# Swapping side chains on a minibinder against a Chloroflexota cupin

The starting design was a helical, 85-residue minibinder that laid its C-terminal end against the strands of its target, a cupin type-2 domain-containing protein from Chloroflexota.

Target: MPTMQYVRREQSARARSESDIFIGQVSSQMLNANPQYRVSEVAFSAGGRTKWHTHTFHQVLVITEGRGVVATEDEERHVTPGDVLYIEPGTRHWHGAEPDAAMTHLSLNGEGETSW

Starting design: MKTKFSKETLEKVYEAMAAKYDEHGLTEIAEELREALKNSGGSASALFFTLMQFYAKYPDEFRQVAKEADEDGDGVLKKIEADLV

The two are predicted to dock like this:
């Protein structure tokens, strides 16, 4: 039967990531694990960021705290809370915090793979 | 970097992680993982999804155990975390 699932975003529930896709300190909280539509919160310490990567899935980033950068091969955009970015499958990109400020965003990710 | 895992590889990761949970005294989590393997429905996608659920429910314990289990357990952890971004 269809239903609703509830999770509260909490800083204390974030786990520090050790994946080599990241540069600097990054932590995250998975907010749901539906295999076709996933939601997480990702927090970057100042200067923390991802390496360049691609996804085979559609992705939306929602900036919720701090100041950061989301970049593709063609554009480098400085972002603040309230900004929403749609990243099409196959788009090579990176994102993270500014050198002097932390940044937190939600990731809304479809089903698929990440390569870096 | 390995970003896709076969059903057979994931089954071995479950077994290795369950053993590591036991080594750390996390026997309830180990039992839960073994039961999840038995009940998974058997596809690589279902097995990977269940590991994501364990990561969501027990993130610190999962991270510790996946890294210790073997190279495939570490690879699964890295893929889960990469897929969050």
């Amino acid at each position: 039967m269809p239903t609703m699932q509830y999770v509260r975003r909490e800083q204390s529930a974030r786990a520090r990531s050790e994946s080599d896709i990241f540069i600097g300190q990054v932590s995250s909280q998975m907010l749901n694990a539906n295999p076709q539509y996933r939601v997480s919160e990702v927090a970057f310490s100042a200067g923390g960021r991802t390496k360049w990567h691609t996804h085979t899935f559609h992705q939306v980033l929602v900036i919720t705290e701090g100041r950061g950068v989301v970049a593709t091969e063609d554009e480098e955009r400085h972002v603040t809370p309230g900004d929403v970015l749609y990243i099409e499958p196959g788009t090579r990109h990176w994102h993270g915090a500014e050198p002097d400020a932390a940044m937190t965003h939600l990731s809304l990710n479809g089903e698929g793979e990440t390569s870096w | 970097m390995k970003t896709k895992f076969s059903k057979e590889t994931l089954e071995k990761v479950y077994e290795a992680m369950a053993a590591k949970y036991d080594e750390h005294g996390l026997t309830e989590i180990a039992e839960e993982l073994r039961e999840a393997l038995k009940n998974s429905g058997g596809s690589a996608s279902a097995l990977f999804f269940t590991l994501m659920q364990f990561y969501a429910k027990y993130p610190d314990e999962f991270r510790q155990v996946a890294k210790e289990a073997d190279e495939d357990g570490d690879g699964v952890l890295k893929k889960i975390e990469a897929d969050l971004v």

The binder's Leu84 rested on target Met30 and Ser40, and its Val85 on target Phe22 and Thr50. Just upstream, binder Lys78, Glu81 and Ala82 followed the target's Ser17–Ile21 loop, while helix 3 covered target Met30 and Ala33–Pro35.

Every structure and binding verdict here was computed, not measured. Each variant was built on the best design so far, called the parent.

## K78L+A82P

In helix 5, Lys78 touched target Ser19, and Ala82 sat against target Ile21 and Trp116. The pair of swaps was predicted to reduce affinity. No reliable pose emerged, but proline may have distorted the helix.

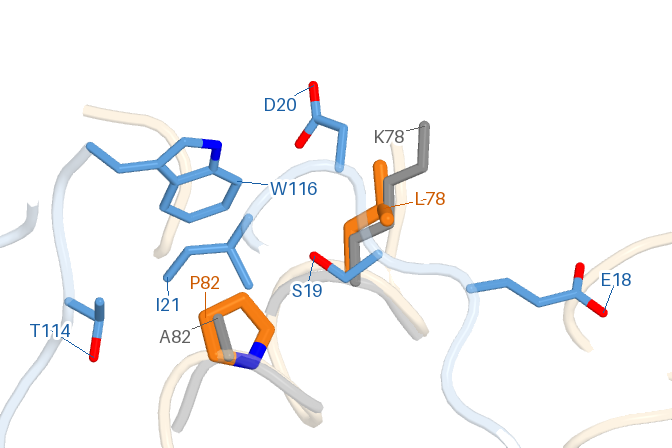
K78L and A82P near target Ser19, Ile21 and Trp116, with old side chains gray, new ones orange and target residues blue. The close-ups each come from a single predicted structure, whose polar contacts are dashed; the description keeps to bonds found in a majority of the models.

## F48K

Phe48, in helix 3, had no lasting contact with the target. In this binder, F48K was a predicted improvement, and it became the parent. Lys48 only grazed target Gly112 and Glu113, but binder Met1 and Thr3 gained backbone hydrogen bonds to target Trp116 and Thr114. Removing the ring may have let the N-terminus settle.

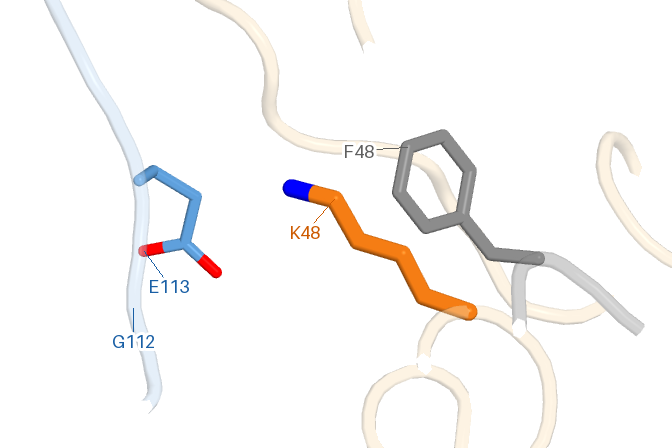
F48K beside target Gly112 and Glu113.

## K4L+E81D

Lys4, in the N-terminal loop, leaned on target Glu113, while Glu81 in helix 5 hydrogen-bonded to target Ser17. Adding these swaps was expected to weaken binding. There was no trustworthy pose to inspect. Aspartate may have been too short to reach the serine, though either swap could be responsible.

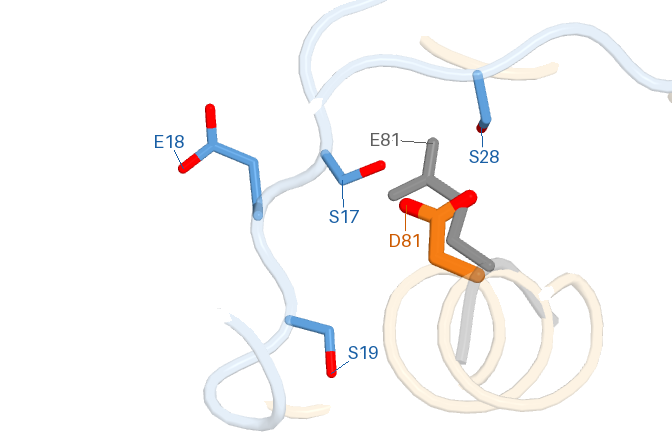
E81D near target Ser17, Glu18 and Ser19.

## K2V+D83Y

Near the N-terminus, Lys2 brushed target Thr114 and Ser115; in helix 5, Asp83 hydrogen-bonded to target Asn109 and Thr114. The swaps left predicted binding about the same. Tyr83 instead lay on target Arg38 and bonded to Gly112, perhaps an even trade.

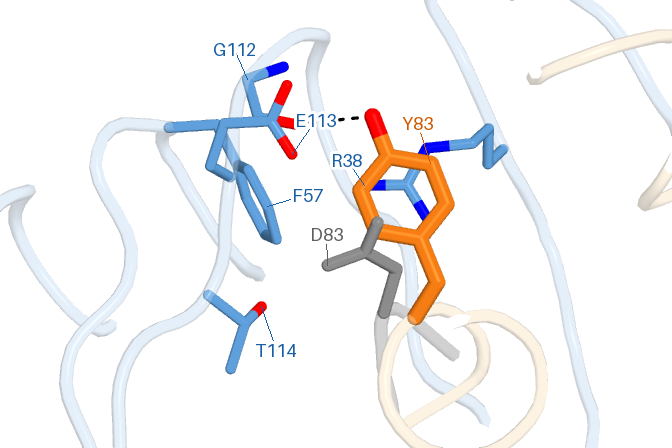
D83Y among target Arg38, Gly112 and Thr114.

## A56Y+V85A

Ala56 in helix 3 touched target Met30, and the terminal Val85 met target Phe22, Thr50 and His95. The modelled interface was likely on a par with the parent's. Tyr56 spread along target Met30–Ala33, while Ala85 lost some packing but still made backbone bonds. Gain and loss may have cancelled.

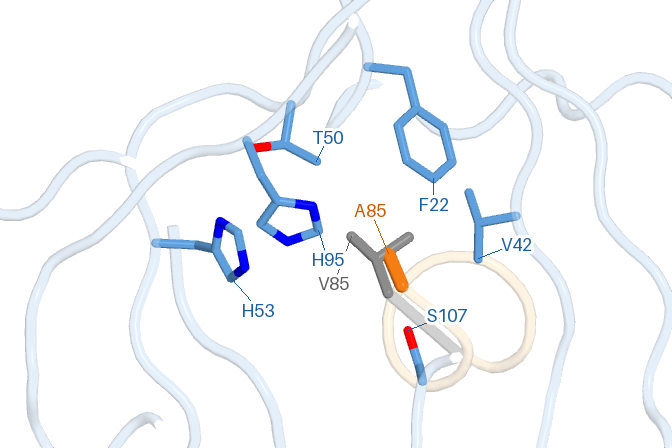
V85A near target Phe22, Thr50 and His95.

## T3S

Thr3, in the N-terminal loop, paired its backbone with target Thr114 and touched Trp116. The prediction for T3S was affinity-neutral. Ser3 gave up those contacts, but new salt bridges from binder Lys48 and Lys79 to target Glu113 possibly compensated.

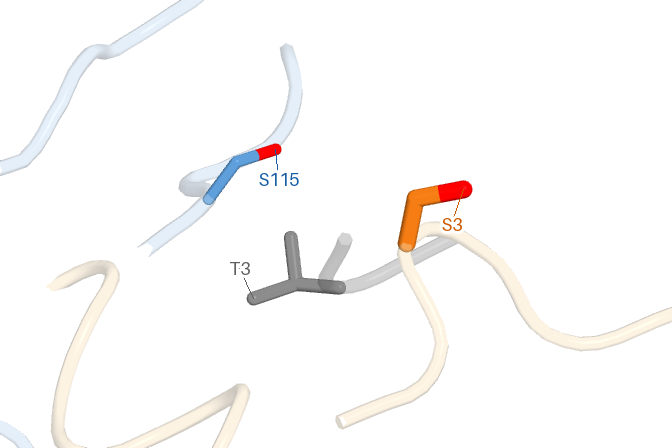
T3S near target Ser115, with the old binder overlaid on the new pose.

## M1I+F49Y

Met1 lay against target Trp116, and Phe49 in helix 3 covered target Ala33–Pro35 and Arg38. Introduced together, the swaps were neutral for predicted binding. Ile1 preserved the old contacts, whereas Tyr49 kept only target Pro35, suggesting that the ring's broad footprint was dispensable.

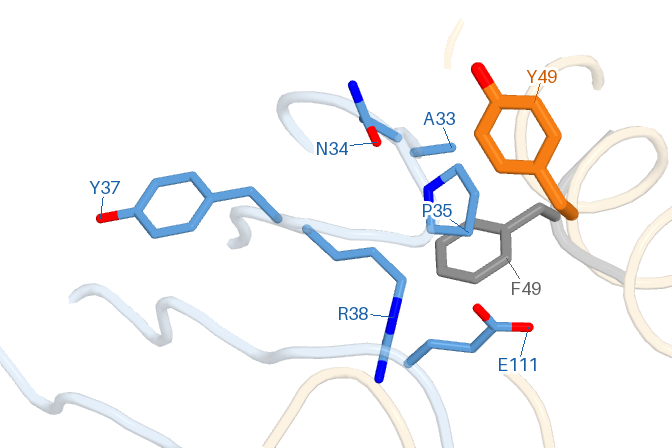
F49Y near target Ala33, Pro35 and Arg38.

## K78L+I80K

In helix 5, Lys78 rested on target Glu18 and Ser19, and Ile80 skimmed target Met30. Adding this pair was expected to make binding far weaker. No dependable pose was found. Leucine may suit that polar loop poorly, and lysine at 80 may have upset the binder's own packing.

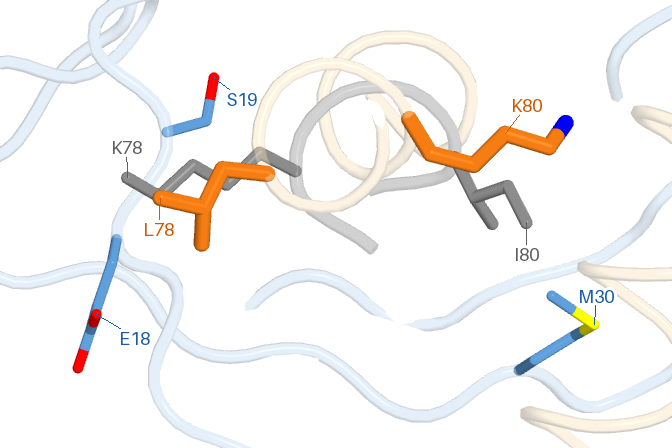
K78L and I80K with target Glu18, Ser19 and Met30.

## K78H+L84E

Lys78 again started on target Glu18 and Ser19, with Leu84, at the end of helix 5, on target Met30 and Ser40. These swaps made little difference to computed binding. His78 held the same loop, and Glu84 hydrogen-bonded to target Ser28 and Ser40, whose hydroxyls probably helped accommodate its charge.

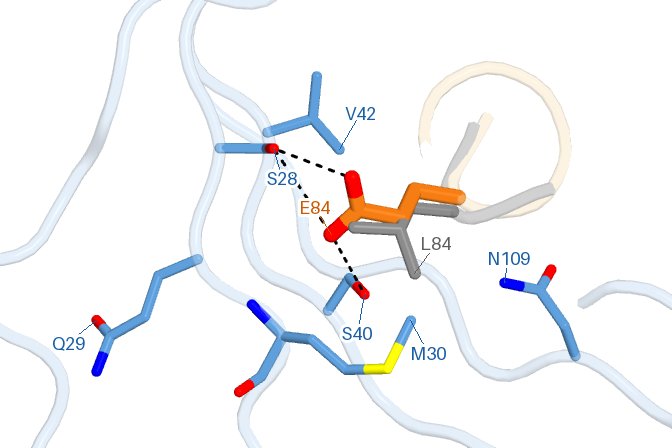
L84E among target Ser28, Met30 and Ser40.

## L84K

Besides its packing, Leu84 made backbone bonds to target Ser40, Ser107 and Asn109. With lysine there, the predicted interface was likely worse than the parent's. No clear pose was available to explain why, although the glutamate variant argued against a simple ban on charge.

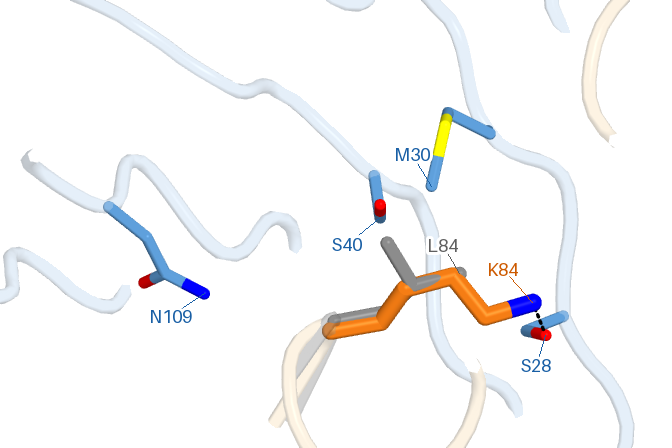
L84K near target Met30, Ser40 and Asn109.

## K2N+R63E

Lys2 lightly touched target Thr114 and Ser115, while Arg63 in helix 4 bonded to target Ala13 and lay on Ala15. The pair was computed to be affinity-neutral. Asn2 settled on target Ser115 and Glu63 kept only glancing contact, so the arginine's grip seemed expendable.

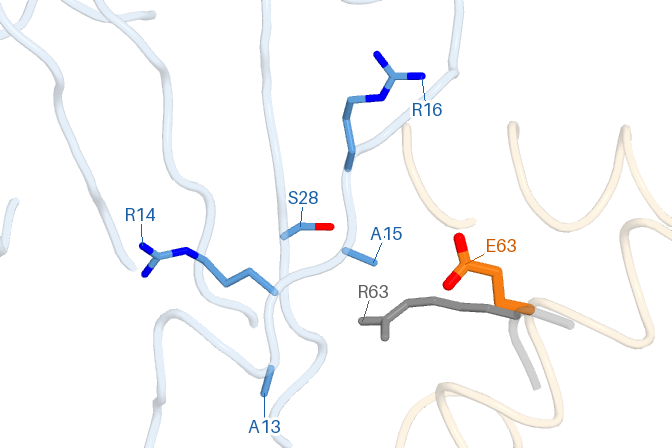
R63E beside target Ala13, Ala15 and Arg16.

## K4G+V85N

Lys4 touched target Glu113, and Val85 nestled among target Phe22, Thr50 and His95. In this binder, the swaps were a neutral change for predicted binding. Asn85 hydrogen-bonded to target His53 and His95, perhaps offsetting backbone bonds lost at the binder's N-terminus.

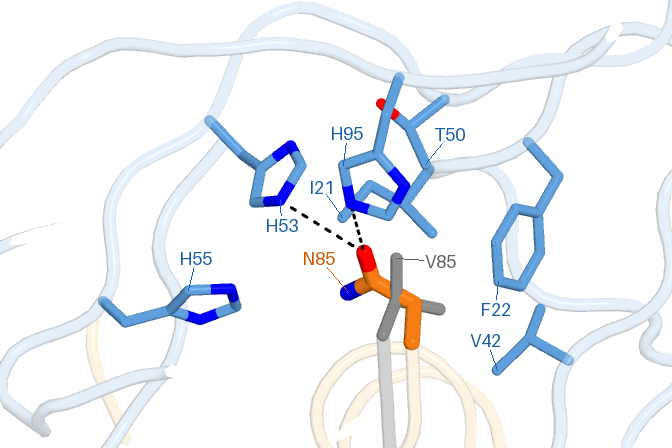
V85N among target Phe22, His53 and His95.

## K48D

Lys48 sat just within reach of target Gly112 and Glu113. Reversing its charge was expected to leave binding about the same. Asp48 made no stable contact, which suggested that F48K had helped more by removing phenylalanine than by adding positive charge.

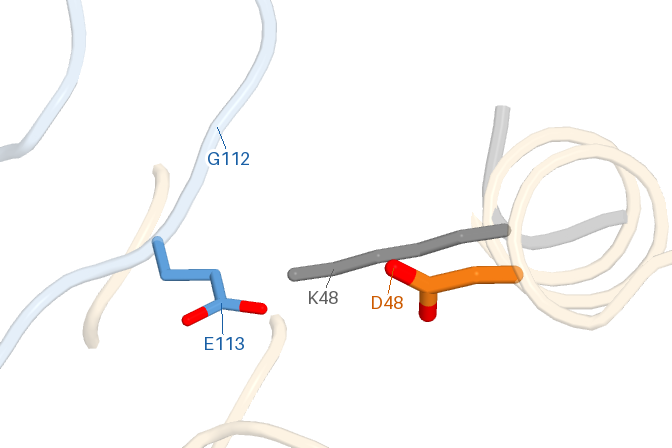
K48D near target Gly112 and Glu113.

## A82I

Ala82 tucked its methyl group against target Ile21 and Trp116. A82I made predicted binding weaker. There was no convincing pose, but a branched side chain probably crowded this spot, consistent with the earlier proline variant.

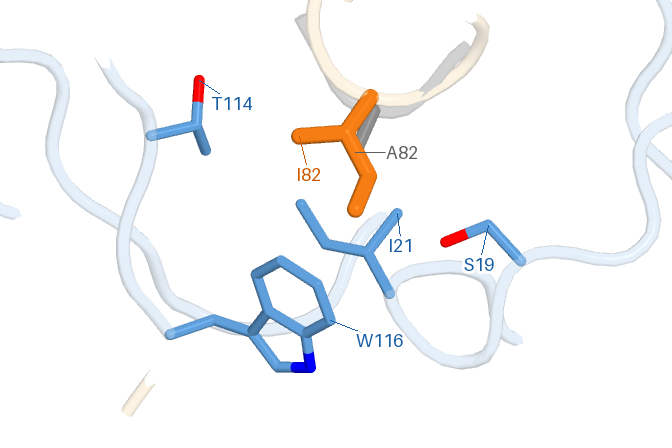
A82I beside target Ile21 and Trp116.

## S45N

Ser45, in helix 3, hydrogen-bonded to target Glu111. The computed interface likely equalled the parent's. Asn45 kept the bond and added some packing, apparently one polar group standing in for another. The parent still carried only F48K.

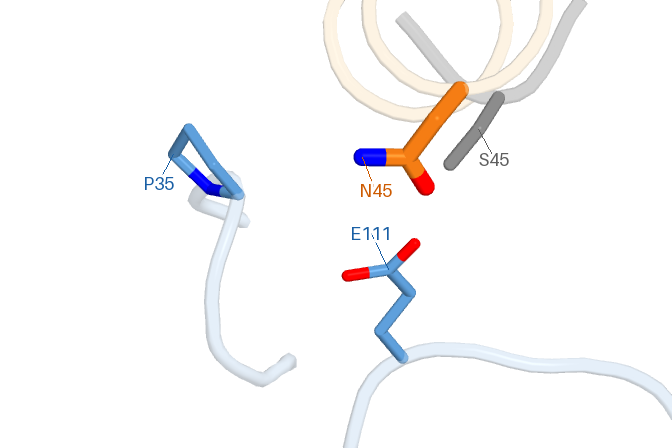
S45N near target Pro35 and Glu111.

## F49A+D83S

Phe49 lay across target Ala33–Pro35 and Arg38, and Asp83 bonded to target Asn109 and Thr114. The pair was predicted to enhance affinity and was carried forward. Ala49 kept target Pro35, Ser83 made backbone bonds to target Arg38 and Asn109, and binder Thr3, Lys4 and Lys48 gained bonds to target Glu113. Smaller side chains may have allowed a closer fit, though neither swap was tested alone.

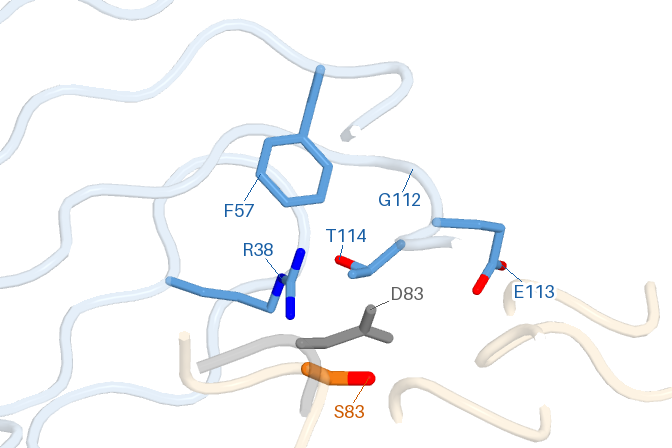
D83S near target Arg38, Glu113 and Thr114.

## M1N+S45R

Met1 paired with target Trp116, while Ser45 now scarcely reached target Glu111. Introduced here, the swaps improved predicted binding and joined the parent. Asn1 retained the old contacts, and Arg45 formed a salt bridge with target Glu111. A long, positive side chain plausibly suited this acidic loop, but the credit belonged to the pair.

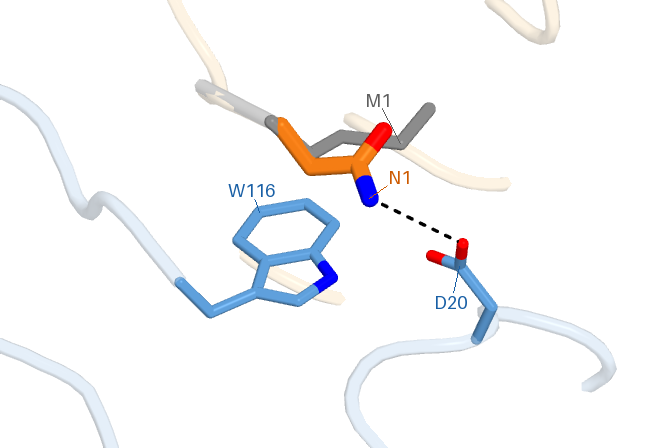
M1N near target Asp20 and Trp116.

## K57L+L84M

Lys57 in helix 3 had no regular target partner, and Leu84 sat on target Met30 and Ser40. The swaps made modelled binding stronger and were kept. Met84 extended its packing to target Ser28 and Gln29, perhaps because its flexible chain could follow the strand. Leu57 made no steady contact, but could have helped indirectly. The salt bridge to target Glu111 passed from binder Arg45 to Lys48.

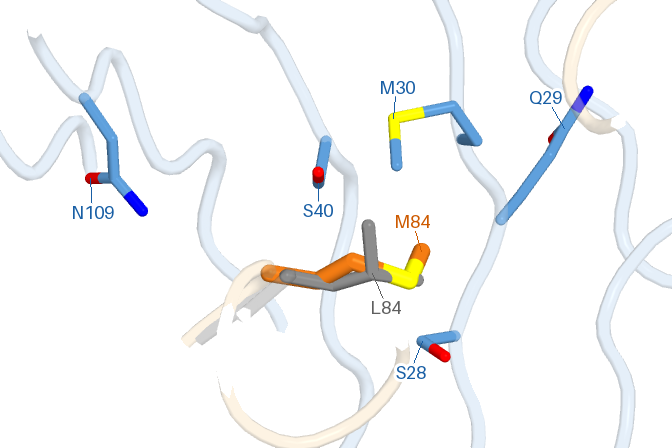
L84M along target Ser28, Gln29, Met30 and Ser40.

## What this target wants

The best design combined M1N+S45R+F48K+F49A+K57L+D83S+L84M. It was predicted to bind far better than the start, with a confidently modelled interface.

Final design: NKTKFSKETLEKVYEAMAAKYDEHGLTEIAEELREALKNSGGSARALKATLMQFYALYPDEFRQVAKEADEDGDGVLKKIEASMV

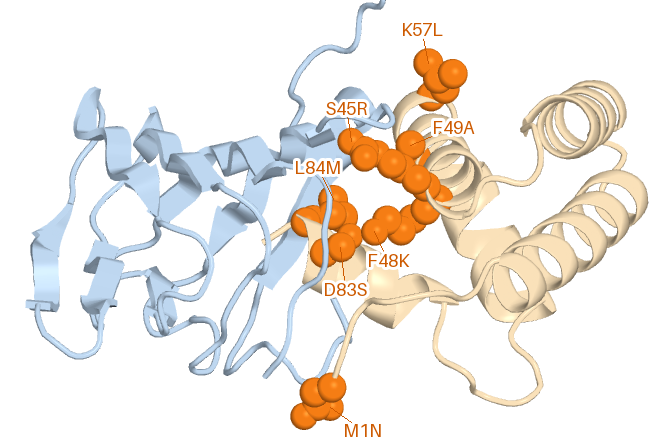
The final complex, with the target pale blue, the binder pale orange and changed side chains as orange spheres.

The predictions favor a binder anchored by its C-terminal end: lysine or histidine at 78, glutamate at 81, a small alanine at 82 and flexible methionine at 84, the last tested alongside Leu57. Position 85 supplied backbone bonds with valine, alanine or asparagine alike.

They also favor small residues at 49 and 83 together, helix 3 packing over target Met30, and lysine or aspartate rather than phenylalanine at 48. Arginine at 45, introduced with Asn1, complemented the target's acidic Glu111–Glu113 loop.

The clearest things to avoid are bulk at 82 and lysine at 84. Leucine at 78, lysine at 80, proline at 82 and K4L+E81D also deserve caution, though their predicted costs appeared only in pairs.